Student: The target is a CARD domain-containing protein: MDNKILEILADYDIKPIIRENVTKEMDKINLDLTETQKQQVLDLLLRISEDSAKKMLLSVFKTLEELGKVQIEK

The starting minibinder is: PSILEQIMPLLKRFLLGFAEIVRQFIKRVLKILVKNGRISKDVAEKTMQVAKELVPIDVKEVLTDEKIINSFEEIIKKNNN

Co-folded model of the target and the binder:
């Protein structure tokens, strides 16, 4: 497998996008939490989300590899 | 309602919207691959159709995962004092 897709993924960090969206969702909900607790919740959601995002990305790129095997081998 | 019940709406809402966040990221990566000649536009469009059907997180599995729930409870407990 050509690792060029992995190199592109290494250049694009999904964590800032996830962090922005989690922060927006936390602002919409009036949680009875301290700022420290809110930060810890954010960090946990980032960990859960990053693992799931990696699994979804791998699944999509496995599908893409099967559909575009001839073109990816460039 | 317990503190966990207060967090569950946040977790559920985030998890339900998370697939769209990941799809937008995938769309960005696919645009780069098309621009670089690694895949065709047709392959990229078909891949986005597959991505529309993927759910990156099973909301029920996360909401019932004891390790995840305990981690949230520890966060709340430690900072309640």
């Amino acid at each position: 497998m050509d690792n060029k897709i992995l190199e592109i993924l290494a250049d694009y960090d999904i964590k800032p996008i996830i962090r922005e969206n989690v922060t927006k969702e936390m602002d919409k909900i009036n949680l009875d939490l301290t700022e420290t607790q809110k930060q810890q919740v954010l960090d946990l959601l980032l960990r859960i989300s990053e693992d799931s995002a990696k699994k979804m990305l791998l699944s999509v790129f496995k599908t893409l590899e099967e559909l575009g095997k001839v073109q990816i081998e460039k | 309602p317990s503190i966990l019940e207060q967090i569950m709406p946040l977790l559920k809402r985030f998890l339900l919207g998370f697939a769209e966040i990941v799809r937008q990221f995938i769309k960005r990566v696919l645009k780069i691959l098309v621009k670089n000649g690694r895949i065709s536009k047709d392959v990229a469009e078909k891949t986005m159709q597959v991505a529309k059907e993927l759910v990156p997180i099973d909301v029920k599995e996360v909401l019932t995962d004891e390790k995840i729930i305990n981690s949230f409870e520890e966060i709340i407990k430690k900072n309640n004092n």

Tutor: All structures and binding outcomes here come from a model, not from measurement.

Student: What does L10I/V43L/I76Y do to the binder?

Tutor: The start has no reliable placement on the target, so the old contacts are unknown. Predicted binding is weaker. This variant, altered in each helix, cannot be placed either, leaving the drop unexplained.

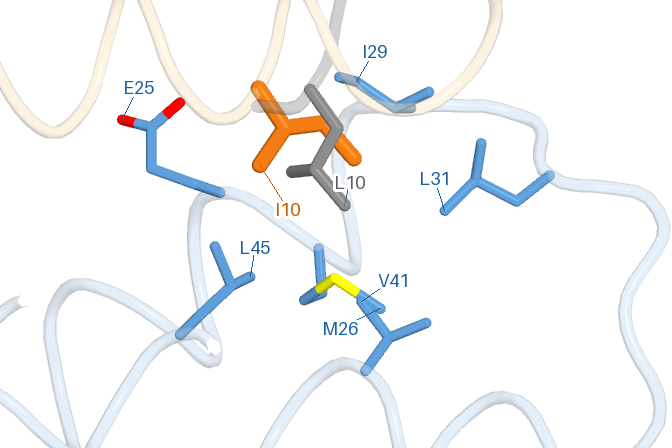
L10I is shown near target Glu25, Met26 and Leu45, with the old side chain gray, the new one orange and target residues blue. Throughout, dashed lines are the polar contacts of just the one model drawn; a bond that most other predictions lack is treated as absent in the text.

Student: What about A19F, in helix 1?

Tutor: It is expected to hurt. Neither version settles into a pose that could tell us why.

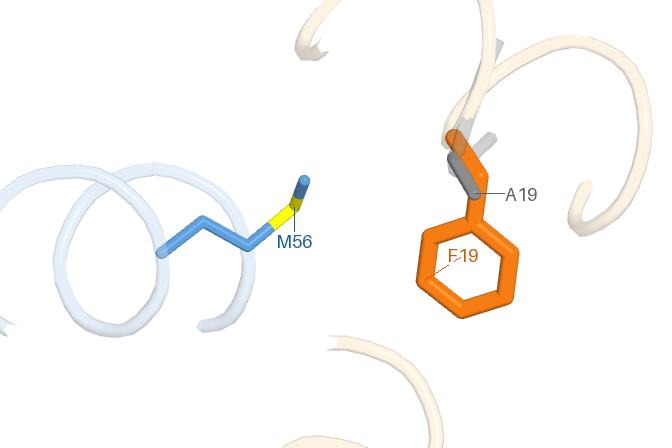
A19F is shown beside target Met56.

Student: And Q6N/L54V/I76K, spread across the helices?

Tutor: This is a poorer predicted binder than the start, again with no dependable contacts to interpret.

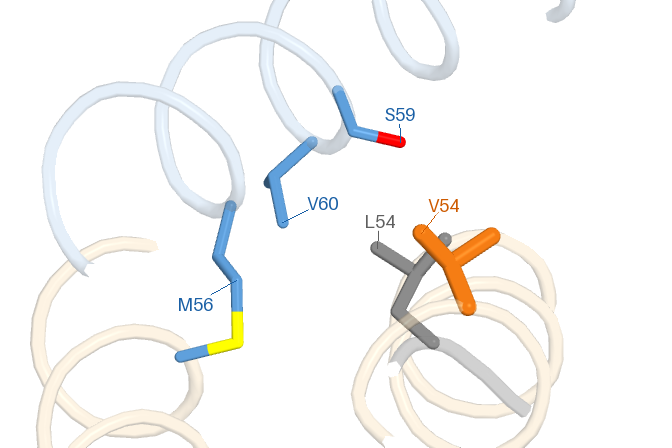
L54V is shown with target Met56, Ser59 and Val60.

Student: How does F18T, in helix 1, fare?

Tutor: Computed binding goes up sharply, making this the best design so far. The binder now has a defined pose, with Thr18 against target Ile18 and Ala53. Phenylalanine is probably too bulky to let the helix settle there.

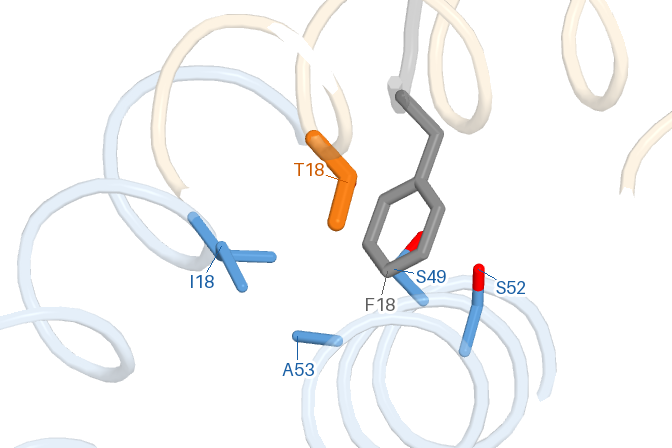
F18T is shown among target Ile18, Ser49, Ser52 and Ala53.

Student: Building on that, what about F25Y/V43K/N80Y?

Tutor: Binder Phe25 lies against target Leu9, Asp13, Ile14 and Leu57; Val43 meets target Leu67, and Asn80 grazes target Gln37. Predicted binding is much weaker. Tyr25 keeps those neighbours, Lys43 shifts to target Leu64, and Tyr80 has no lasting partner. Placing a hydroxyl or a charge among hydrophobic residues may be costly.

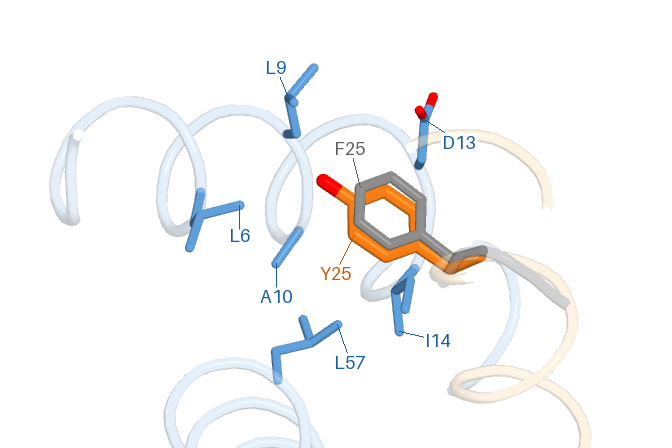
F25Y is shown with target Leu9, Asp13, Ile14 and Leu57.

Student: Binder Leu15 only brushes target Ile48 and Ser52. What happens with L15G?

Tutor: The variant is far less likely to bind, by the model, and its placement becomes uncertain. Flexible glycine may destabilize helix 1 or remove support within the binder.

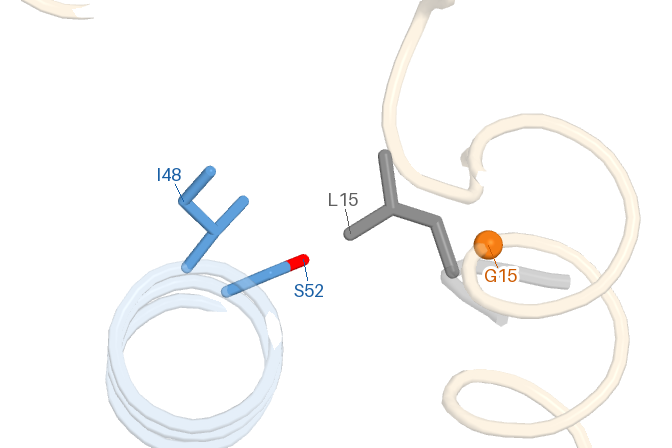
L15G is shown near target Ile48 and Ser52.

Student: And A19F/D58F/K78Q?

Tutor: Binder Ala19 grazes target Met56, Asp58 hydrogen-bonds to target Ser52, and Lys78 has no regular partner. Computed binding goes up, and these substitutions carry forward. Both phenylalanines meet target Met56, with Phe19 also reaching target Ser52 and Phe58 target Lys55. Gln78 hydrogen-bonds to target Gln40. Covering the methionine may help, though no substitution is isolated here. A19F alone lowers predicted binding in the start, so its effect may depend on context.

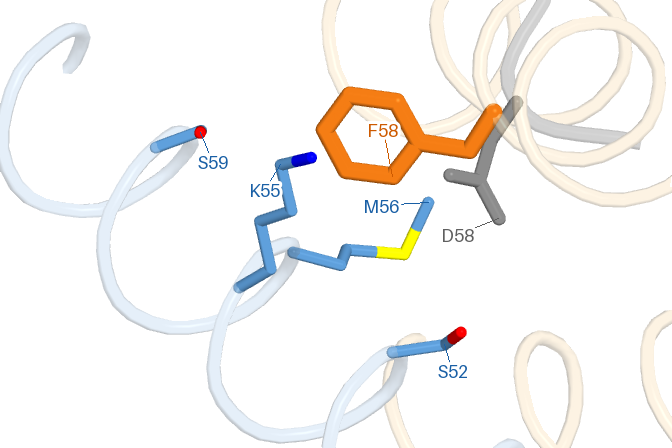
D58F is shown with target Ser52, Lys55, Met56 and Ser59.

Student: Binder Val22 touches target Ile14, Ala53 and Met56. What does V22A do?

Tutor: Predicted binding hardly changes, and valine stays. Ala22 retains only target Ala53, but binder Ile26 picks up target Met56, perhaps compensating.

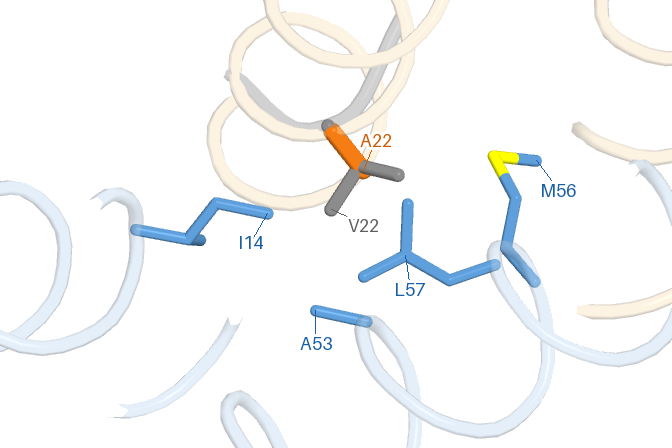
V22A is shown among target Ile14, Ala53, Met56 and Leu57.

Student: What about F58S/I68W?

Tutor: Binder Phe58 covers target Lys55 and Met56, while Ile68, in helix 3, meets target Ile48. The variant is about as likely to bind, by the model, and is not kept. Ser58 loses contact, while Trp68 spans target Leu44 and Ile48. A loss and a gain may cancel, or neither may matter much.

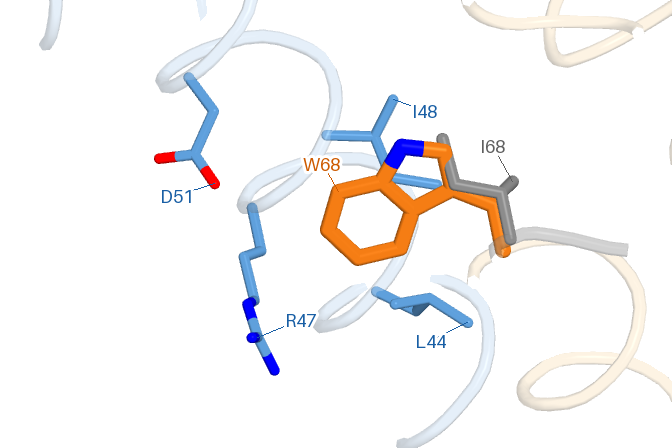
I68W is shown beside target Leu44 and Ile48.

Student: And I26R/A51F/E61D?

Tutor: Binder Ile26 rests on target Leu57 and Val60, Ala51 also meets that valine, and Glu61 forms a salt bridge with target Lys55. Computed binding falls steeply. Arg26 hydrogen-bonds to the backbone of target Leu57 and reaches target Phe61, Phe51 adds target Met56, and the shorter Asp61 loses the bridge. Buried charge, crowding or the lost bridge could outweigh the added contacts.

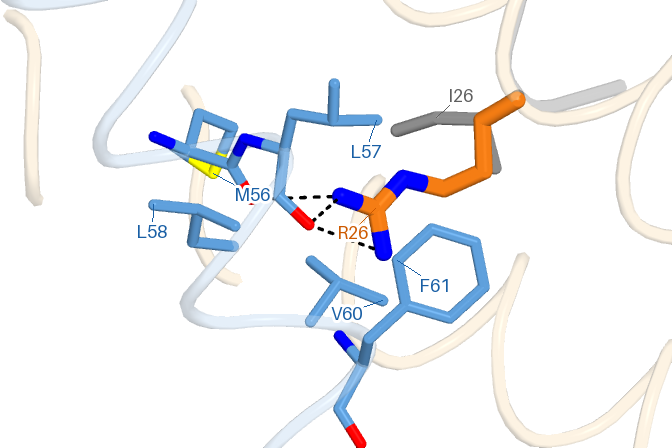
I26R is shown with target Leu57, Val60 and Phe61.

Student: How does Q6L/L11F/T18W do?

Tutor: Along binder helix 1, Gln6 touches target Leu31; Leu11, target Leu45 and Ile48; and Thr18, target Ile18, Ser49 and Ala53. This is a much poorer predicted binder. Leu6 adds target Ile29, and Phe11 keeps the same partners. Trp18 extends to target Ile14 and Glu50, while binder Ile21 loses target Ile17, and binder Val22 and Phe25 lose target Ile14. The large ring may wedge the helix away.

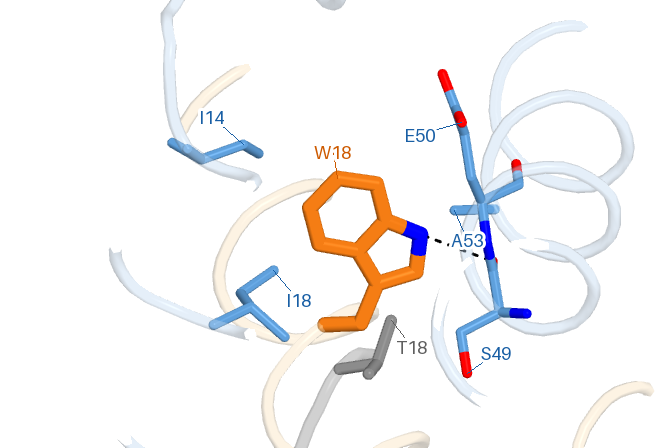
T18W is shown among target Ile14, Ile18, Ser49, Glu50 and Ala53.

Student: What about T18V/I39M/V43G?

Tutor: Binder Thr18 sits as before, the loop residue Ile39 meets target Leu64, and Val43 touches target Leu67 and Gln71. The combination is expected to hurt. Val18 and Met39 keep their positions' partners, but Gly43 loses contact. That gap, or a loosened helix 2, may be responsible.

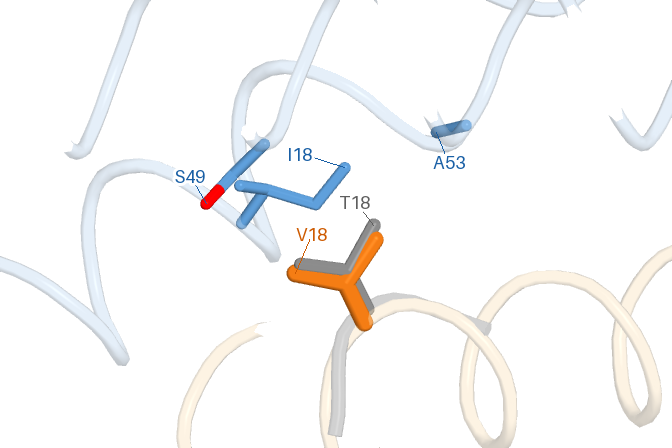
T18V is shown with target Ile18, Ser49 and Ala53.

Student: Binder Lys46, in helix 2, just skims target Leu67. What does K46I do?

Tutor: Computed binding stays about level, so lysine remains. Ile46 sits more fully against that leucine, apparently to little benefit.

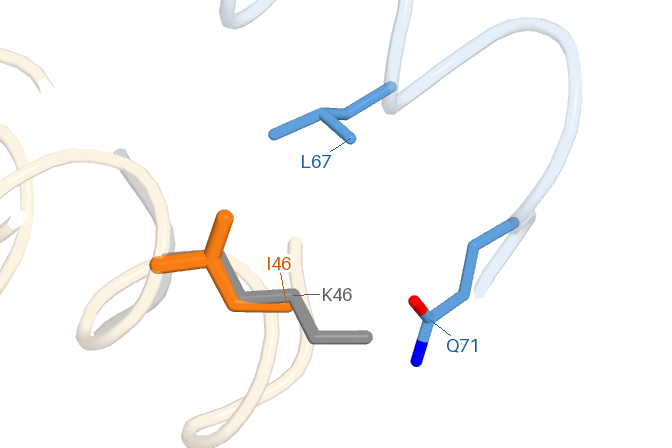
K46I is shown near target Leu67 and Gln71.

Student: And F14I/K67T?

Tutor: Binder Phe14 lies against target Val22, Glu25 and Leu45, while Lys67 makes no lasting contact. Predicted binding is much stronger, and this becomes the best design so far. Ile14 keeps the same neighbours, and Thr67 stays off the target. Binder Ile7 now reaches target Leu31, and Leu10 gains target Glu25 and Met26. The smaller residue at 14 may let helix 1 sit closer, although the substitutions are not tested separately.

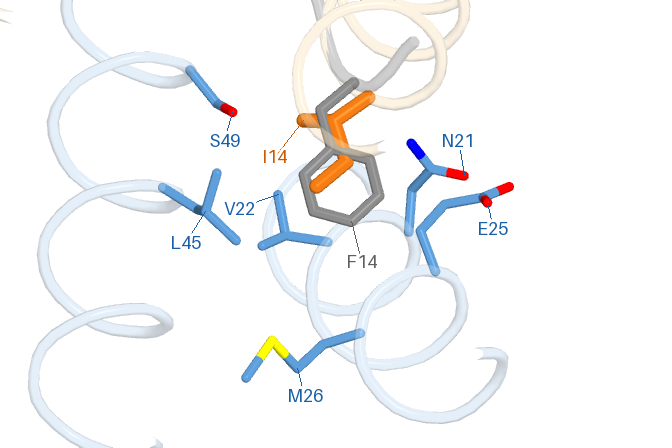
F14I is shown among target Val22, Glu25, Met26 and Leu45.

Student: What happens with I14H/I39W/T47M?

Tutor: Binder Ile14 occupies that same patch, while Ile39 and Thr47 meet target Leu64. Computed binding goes down sharply. His14 hydrogen-bonds to target Ser49 but loses target Glu25 and Leu45. Trp39 and Met47 retain target Leu64, with Met47 adding target Thr63, yet contacts slip elsewhere. Polarity at 14 or extra bulk around the leucine may disturb the fit.

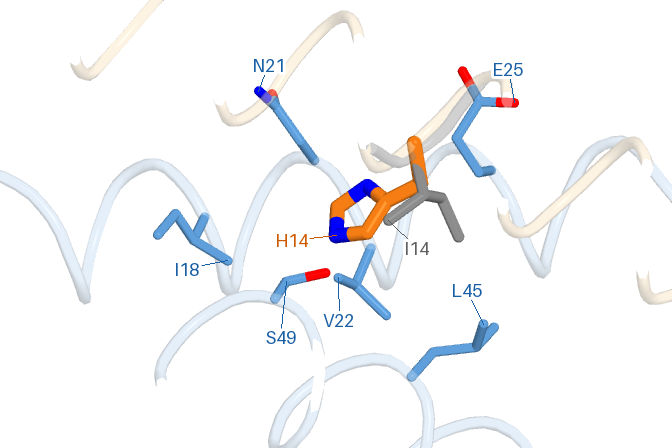
I14H is shown with target Val22, Glu25, Leu45 and Ser49.

Student: And K46R/A51L/I68K?

Tutor: Binder Lys46 brushes target Leu67, Ala51 meets target Val60, and Ile68 touches target Ile48. Predicted binding is essentially unchanged, and the variant is not kept. The new residues retain those partners, suggesting tolerant positions. Binder Leu11 loses target Ile48 and Glu61 loses its salt bridge, while Leu54 gains target Met56.

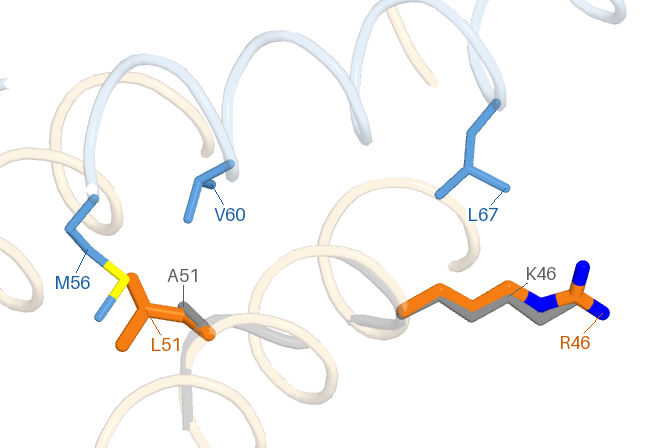
A51L and K46R are shown with target Met56, Val60 and Leu67.

Student: Which design is best overall?

Tutor: The one carrying F14I/T18 packing together with the other retained changes, in full F14I/F18T/A19F/D58F/K67T/K78Q, is a far better predicted binder than the start: PSILEQIMPLLKRILLGTFEIVRQFIKRVLKILVKNGRISKDVAEKTMQVAKELVPIFVKEVLTDETIINSFEEIIKQNNN

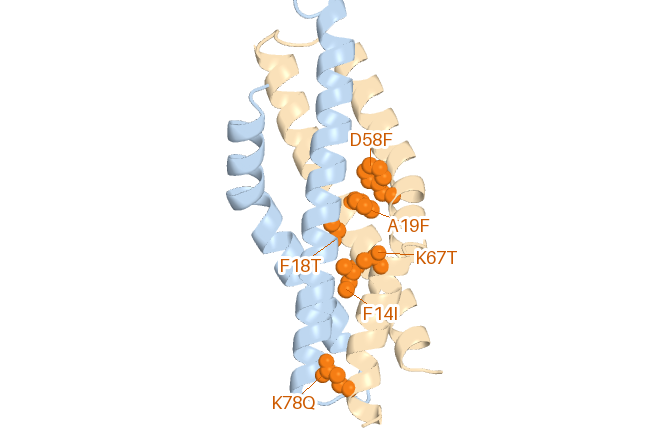
The final complex shows the target in pale blue and the binder in pale orange, with side chains that differ from the start as orange spheres.

Student: What does this target want from a binder?

Tutor: The predictions favor a closely fitting, mostly hydrophobic face on binder helix 1, including Leu10, Leu11, Ile14, Ile21, Phe25 and Ile26. The clearest preference is for a compact residue, threonine, at 18. Isoleucine appears to suit 14, and Leu15 matters despite its slight contact.

Around that face, binder Phe19 and Phe58 cover target Met56, Ile39 and Val43 meet target Leu64 and Leu67 respectively, and Phe72 rests on target Leu44, Leu45 and Ile48. Binder Arg13 and Arg28 pair with target Glu25 and Asp13. Binder positions 22, 46 and 68 appear more forgiving.

The predictions disfavor large aromatics at binder position 18 and glycine at 15. Less certainly, since these come with other substitutions, they disfavor glycine at 43 and polar or charged groups at 14, 25, 26 and 43.